The target was 3-oxoacyl-[acyl-carrier-protein] reductase from Sporosarcina newyorkensis.

Target sequence: MSRLGKLLNKVAVVTGAAQGIGARISERLLEDGATVAMLDVNFDHLEQTANKLDPLGERVLALKCDVADQTDVKNTFSTIYEKLGKIDILINNAGITRDAFLPLVKCFVRRKDTYYDLLSE

Starting nanobody, numbered sequentially along the chain: QVKLEESGGGSVQAGGSLRLSCAASGHTSRNRTMGWFRQVPGKEREGVARIMVNSNFIWYADSVRDRFTISQDNAKNTVYLQMNSLKLEDTAIYYCTLIADGDDDDDDDIEVWGQGTQVTVSS

Structure prediction before any mutation:
């Protein structure tokens, strides 16, 4: 549709986003036009990565989230939904299995075929 | 059915300013993105600026960053593009766009384009 990318009007969530594969996926989603919520337990590194990828603060919402803590996950996803209005794409790159994670968050994700679990085993 | 009413185009000398407006009417999802694309005849349309209305997240193409400002008036369902320091290469047809979620989770997004407004920058 546009040179800005195919993901205009899409909101993506990436767990484990502070570095490595999560950061690279976050960068690619931003290049394709998405708004990205970047989550990690290490907020200091997350904020550094978010500032490199989105120095004007236009497209990234960086949030500390421990995906092993069910309450933290639910609260974080509620915050994302409140601030961004939806979740279209979920990339689970943190060290929690799909079977433990997806039931906690599926009520927030609009389309189940947009859930990706990079650490699925 | 969503309709877009565009205004504010015209001719200006290089270095000048114009302000584009785009008012949306009809059903509007809270999860919508509005903005502008532009097209030079014979070339592909390119994005200029967008705003996610609910979150107020804003994006600009690198070619217009720091010169153009997008803003919104939610009470009027209207977005504005303030174009300053206009250059010859900004000459194009500017299309207001609205992308909104479909009514059901399985529906495709709603995509609406304005009729286009000519912006002409002369030396």
């Amino acid at each position: 549709m546009s040179r800005l990318g195919k993901l205009l009007n899409k909101v993506a969530v990436v767990t484990g986003a502070a570095q490595g594969i999560g950061a690279r996926i976050s960068e690619r989603l931003l290049e394709d036009g998405a708004t990205v919520a970047m989550l990690d337990v290490n907020f200091d590194h997350l904020e550094q990565t978010a500032n490199k990828l989105d120095p004007l603060g236009e497209r990234v919402l960086a949030l500390k989230c421990d995906v092993a803590d069910q309450t933290d996950v639910k609260n974080t996803f509620s915050t994302i939904y409140e601030k961004l209005g939806k979740i279209d794409i979920l990339i689970n790159n943190a060290g929690i299995t799909r079977d433990a994670f997806l039931p906690l968050v599926k009520c927030f994700v609009r389309r189940k075929d947009t859930y990706y679990d990079l650490l699925s085993e | 059915q969503v309709k877009l009413e565009e205004s504010g185009g015209g001719s200006v000398q290089a270095g000048g300013s114009l302000r584009l407006s785009c008012a949306a009417s009809g059903h509007t999802s809270r999860n919508r993105t509005m903005g502008w694309f532009r097209q030079v005849p014979g070339k592909e349309r390119e994005g200029v600026a967008r705003i996610m209305v609910n979150s107020n997240f804003i994006w600009y193409a690198d070619s217009v960053r720091d010169r153009f400002t997008i803003s919104q008036d939610n009470a009027k369902n209207t977005v504005y593009l303030q174009m300053n320091s206009l250059k010859l290469e900004d000459t194009a047809i500017y299309y207001c766009t609205l992308i909104a979620d479909g009514d059901d989770d399985d529906d495709d997004d709603i995509e609406v384009w304005g009729q286009g407004t000519q912006v002409t920058v002369s030396s």

All structures and binding effects here came from computation rather than measurement.

I'd call the first design, S55L/D109Y, a predicted loser for binding. In the starting nanobody, CDR2's S55 rested against target L84, and CDR3's D109 formed a salt bridge with target K10. The variant could not be placed reliably, so I could only infer that losing the charge or adding bulk hurt.

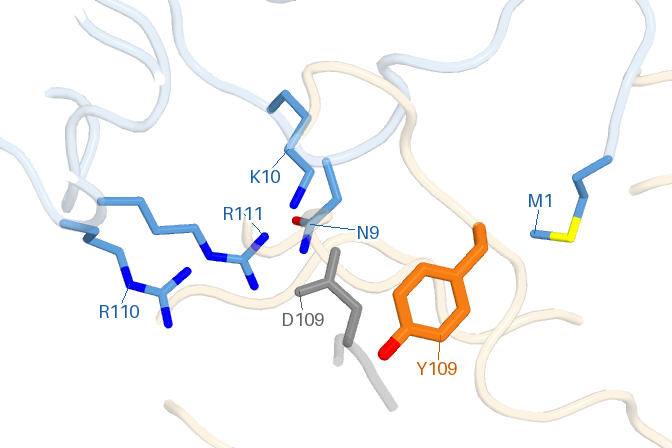
D109Y is overlaid on the earlier pose near target K10, R110 and R111, with the old side chain gray, the new one orange and target residues blue. Here and below, any dashes link polar atoms that lie close in one sampled model; the text goes by what most predictions agree on, which may be fewer bonds.

For I58R/D101E, predicted affinity declined. Binder I58 in CDR2 had only grazed target E58 and R59, whereas D101 in CDR3 had paired with target K86 and R110. No dependable pose emerged. Arginine might have been repelled by target R59, or the longer glutamate might have misplaced its charge.

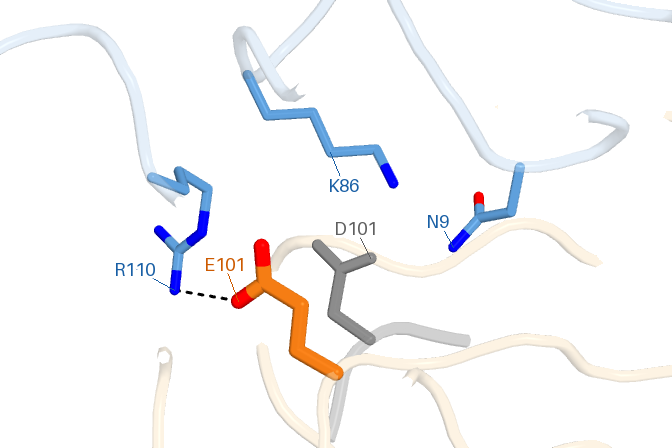
D101E is shown with target N9, K86 and R110.

With S55I/D104G, what we saw was looser modelled binding. Isoleucine put a branched side chain where serine had met target L84, while glycine removed a CDR3 acid at the fringe of target R110. Crowding or a floppier loop seemed possible, but the pose was too uncertain to tell.

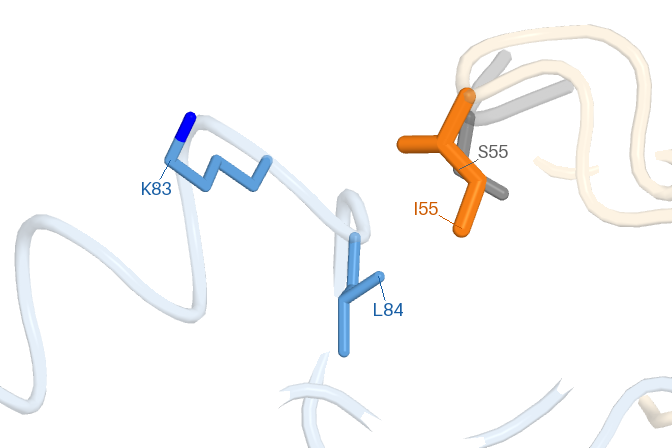
S55I is overlaid on the earlier pose beside target K83 and L84.

Judged against the working design, still the original, S55D/D101R diminished predicted binding. It put a charge beside the target's hydrophobic L84 and reversed the charge facing target K86 and R110. Either change looked chemically unfavorable, though there was no trustworthy pose to check.

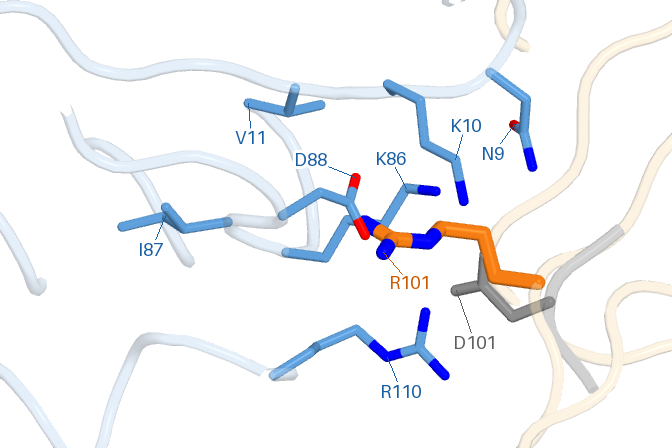
D101R is overlaid on the earlier pose near target N9, K86, D88 and R110.

The computed outcome of D101Y/D105T was a less stable complex. Both CDR3 aspartates had formed salt bridges with target R110, and binder D105 also had a backbone hydrogen bond to target R111. The new contacts were unresolved, but neutral side chains presumably suited this basic patch less well.

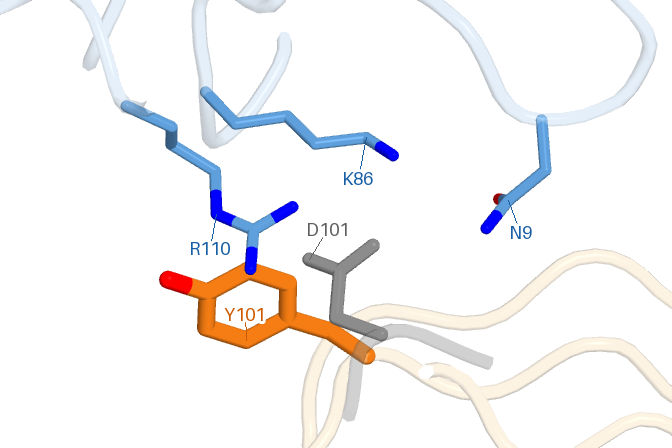
D101Y is overlaid on the earlier pose near target N9, K86 and R110.

With the working design as the baseline, R50D/I99V raised predicted affinity. In CDR2, R50 had leaned on target L8 and hydrogen-bonded to the backbone of target G33; D50 instead formed a salt bridge with target R59. In CDR3, the smaller V99 gave up contact with target L8 but gained a backbone hydrogen bond to target N9. Binder W59 picked up target E58, while binder N31 lost its hydrogen bond to target G85. Better charge matching plausibly contributed, and both mutations were carried forward.

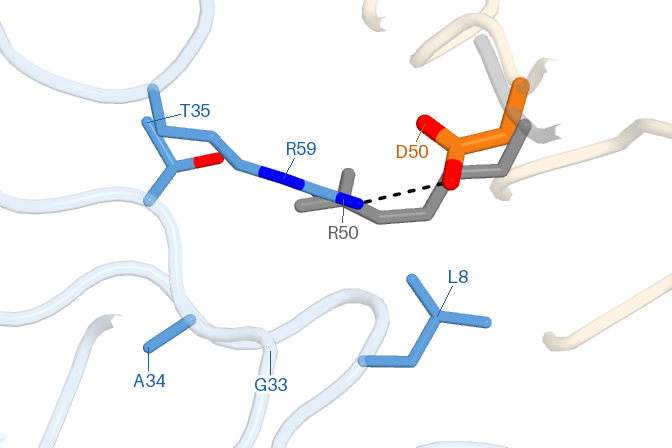
R50D is shown with target L8, G33 and R59.

I'd call N31K/G102D a loser for predicted binding. In CDR1, K31 kept asparagine's backbone hydrogen bond to target N9 and its contact with target K86, while CDR3 position 102 made no lasting contact either way. Those contacts explained little, although binder D105 did lose its backbone hydrogen bond to target R111.

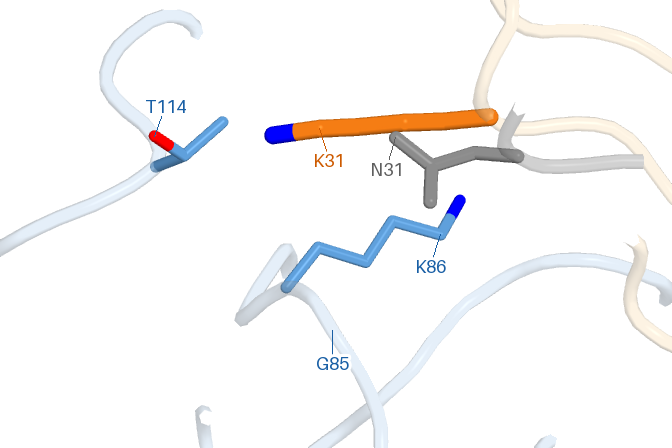
N31K is shown with target G85, K86 and T114.

For D50R/S55A, computed affinity fell. Binder A55 still met target L84, and binder R50 recovered its old contacts, but a positive charge now sat near target R59 in place of the salt bridge. Binder W59 also let go of target E58. This supported an acid at position 50, although the accompanying alanine prevented a clean test.

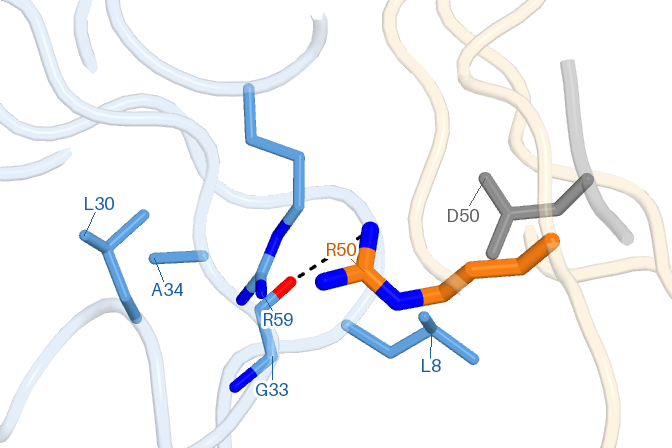
D50R is shown with target L8, G33 and R59.

Introducing F57M/I58M gave tighter predicted binding. In CDR2, F57 had lain against target T35, E58, R59 and L84; M57 retained only T35 and R59. Binder position 58 merely brushed target E58 before and after. Flexible methionine may have fitted more comfortably than a rigid ring, but the contacts did not explain the gain. Both mutations joined the working design.

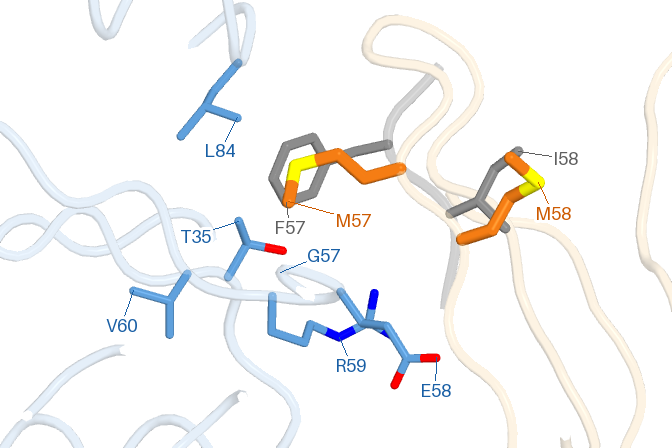
F57M/I58M is shown with target T35, E58, R59 and L84.

Judged against that design, N31F/N54R greatly diminished predicted binding. Binder F31 lost asparagine's hold on target N9 and K86, while CDR2 position 54, once skimming target L84 and G85, now reached target E82 and K83. The pose shifted and binder T33 came away from target N9, a loss that new contacts elsewhere apparently could not repay.

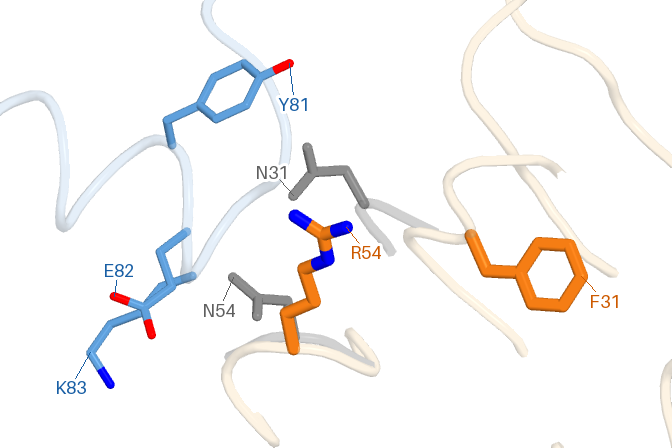
N31F/N54R is shown with target Y81, E82 and K83, with the old binder overlaid on the new pose.

The modelled outcome of N31L/D104S was a much less stable complex. Leucine replaced the polar residue beside target N9 and K86, and serine removed the peripheral acid near target R110. Without a credible pose, I could not separate their effects.

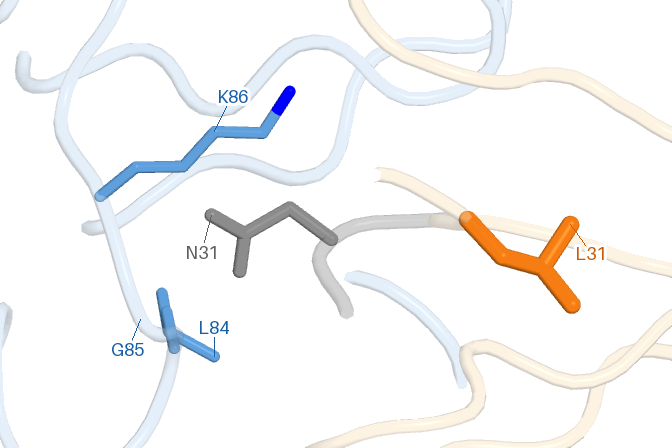
N31L is overlaid on the earlier pose near target L84, G85 and K86.

Relative to the working design, D50E/D101E sharply lowered predicted affinity. Binder D50 had by then been pairing with target R3 and R59, and binder D101 with target K86 and R110. Glutamate kept each charge and added just a methylene, yet no convincing pose remained, suggesting that reach mattered at one or both sites.

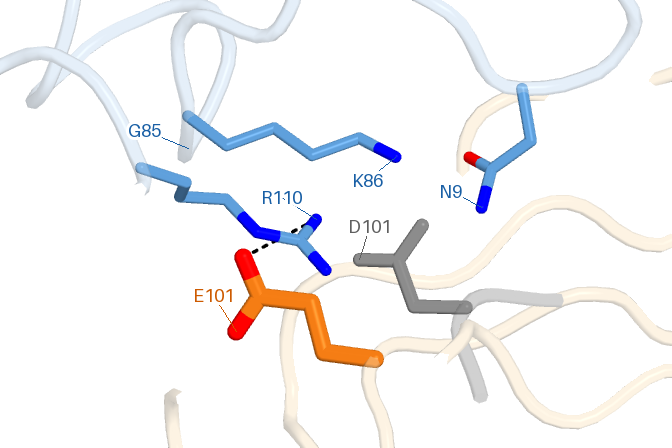
D101E is shown with target N9, G85, K86 and R110.

I'd call T33I/D106Y a heavy loser in the predictions. In CDR1, I33 still sat against target L8 and N9 but lost threonine's hydrogen bonds to N9, and binder V99 lost its own bond to that residue. CDR3 position 106 only traded a glancing contact with target R111 for one with K112. I suspected the missing threonine hydroxyl, though it was not tested alone.

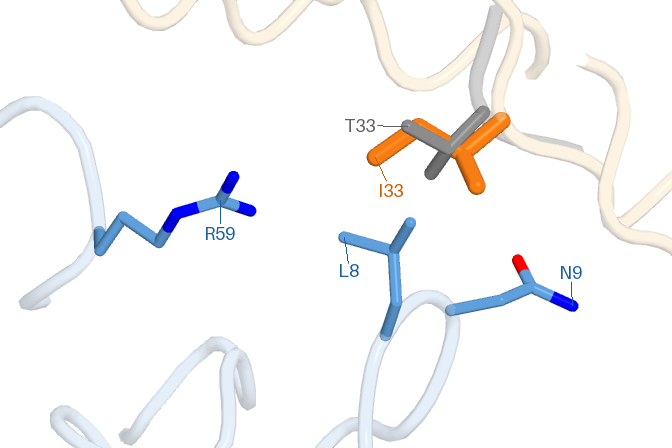
T33I is shown with target L8, N9 and R59.

For D101L/E111I, expected affinity dropped steeply. Leucine could not reproduce the salt bridges to target K86 and R110, and isoleucine reshaped a CDR3 position that had rested on target L4. The variant's placement was uncertain, leaving lost charge pairing as a likely but unproven cause.

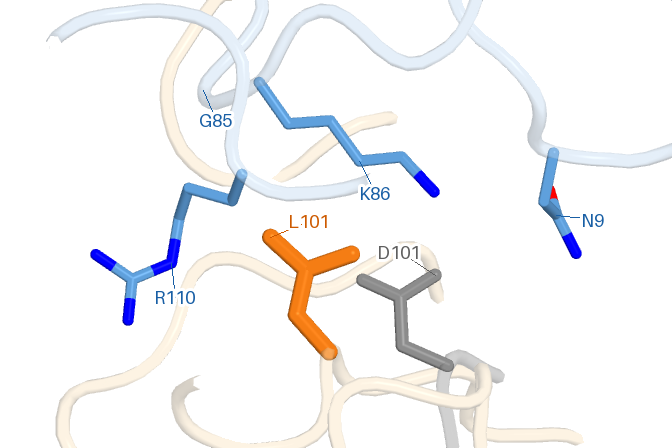
D101L is shown with target N9, K86 and R110.

With R32I/D106Q, what we saw was roughly steady predicted binding. CDR1 position 32 hardly met target N9 in either form, binder Q106 lost a faint contact with target R111, and binder D105 stopped leaning on R111 too. Both mutated positions seemed peripheral at this stage, and the working design stayed as it was.

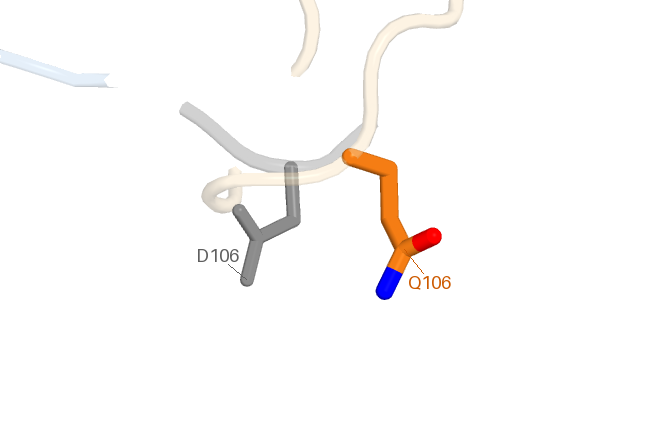
D106Q is shown with no target residue close enough to draw.

Judged against the working design, M52R/D105E improved predicted binding. In CDR2, M52 had touched target N9; R52 lay against target T35 and hydrogen-bonded to the backbone of target L84. Binder E105 rested on target R110, without aspartate's salt bridge there or its contact with target R111. Arginine's long reach to a backbone carbonyl may have outweighed those losses, but neither mutation was isolated. Both were kept.

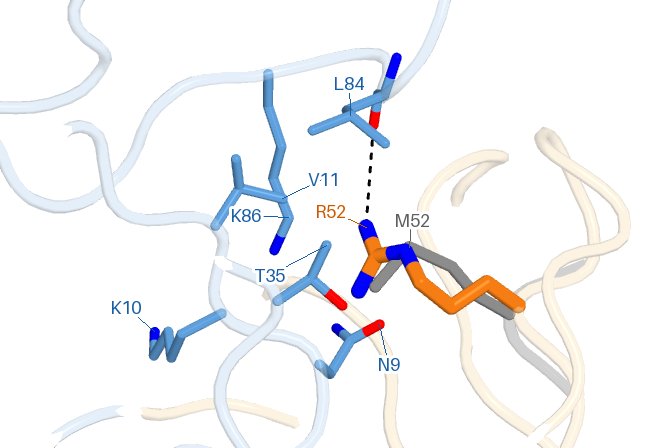
M52R is shown with target N9, T35 and L84.

The best design overall was R50D/M52R/F57M/I58M/I99V/D105E, predicted to bind far better than the start, with moderate confidence in its modelled interface.

Final sequence: QVKLEESGGGSVQAGGSLRLSCAASGHTSRNRTMGWFRQVPGKEREGVADIRVNSNMMWYADSVRDRFTISQDNAKNTVYLQMNSLKLEDTAIYYCTLVADGDDEDDDDIEVWGQGTQVTVSS

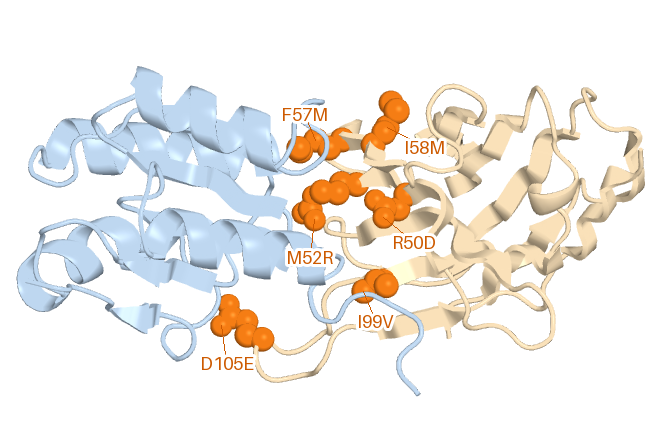
The whole final complex is shown with the target pale blue, the binder pale orange and side chains that differ from the start as orange spheres.

Because every mutation came paired, the preferences at single positions remained inferences. The predictions favored short acids facing the target's basic residues: binder D50 against R59, D101 against K86 and R110, and, on thinner evidence, D109 against K10. Around target N9, they favored the binder's compact, polar N31 and T33, with V99 alongside. Across target T35, E58, R59 and L84, they favored a CDR2 with a long hydrogen-bond donor at 52, a small serine at 55 and flexible methionines at 57 and 58.

Binder residues that were never varied also carried the interface: F37 and W113 covered target L4, W59 lay on target E58 and R59, and E44 and R65 paired with target R3 and E58, respectively.

The predictions argued against lengthening or reversing the binder's acids at 50 and 101, neutralizing 101, enlarging 31 or 55, and removing the hydroxyl at 33. On this surface, they favored complementary charge delivered at a suitable distance, with the hydrogen bonds from CDR1 to target N9 left intact.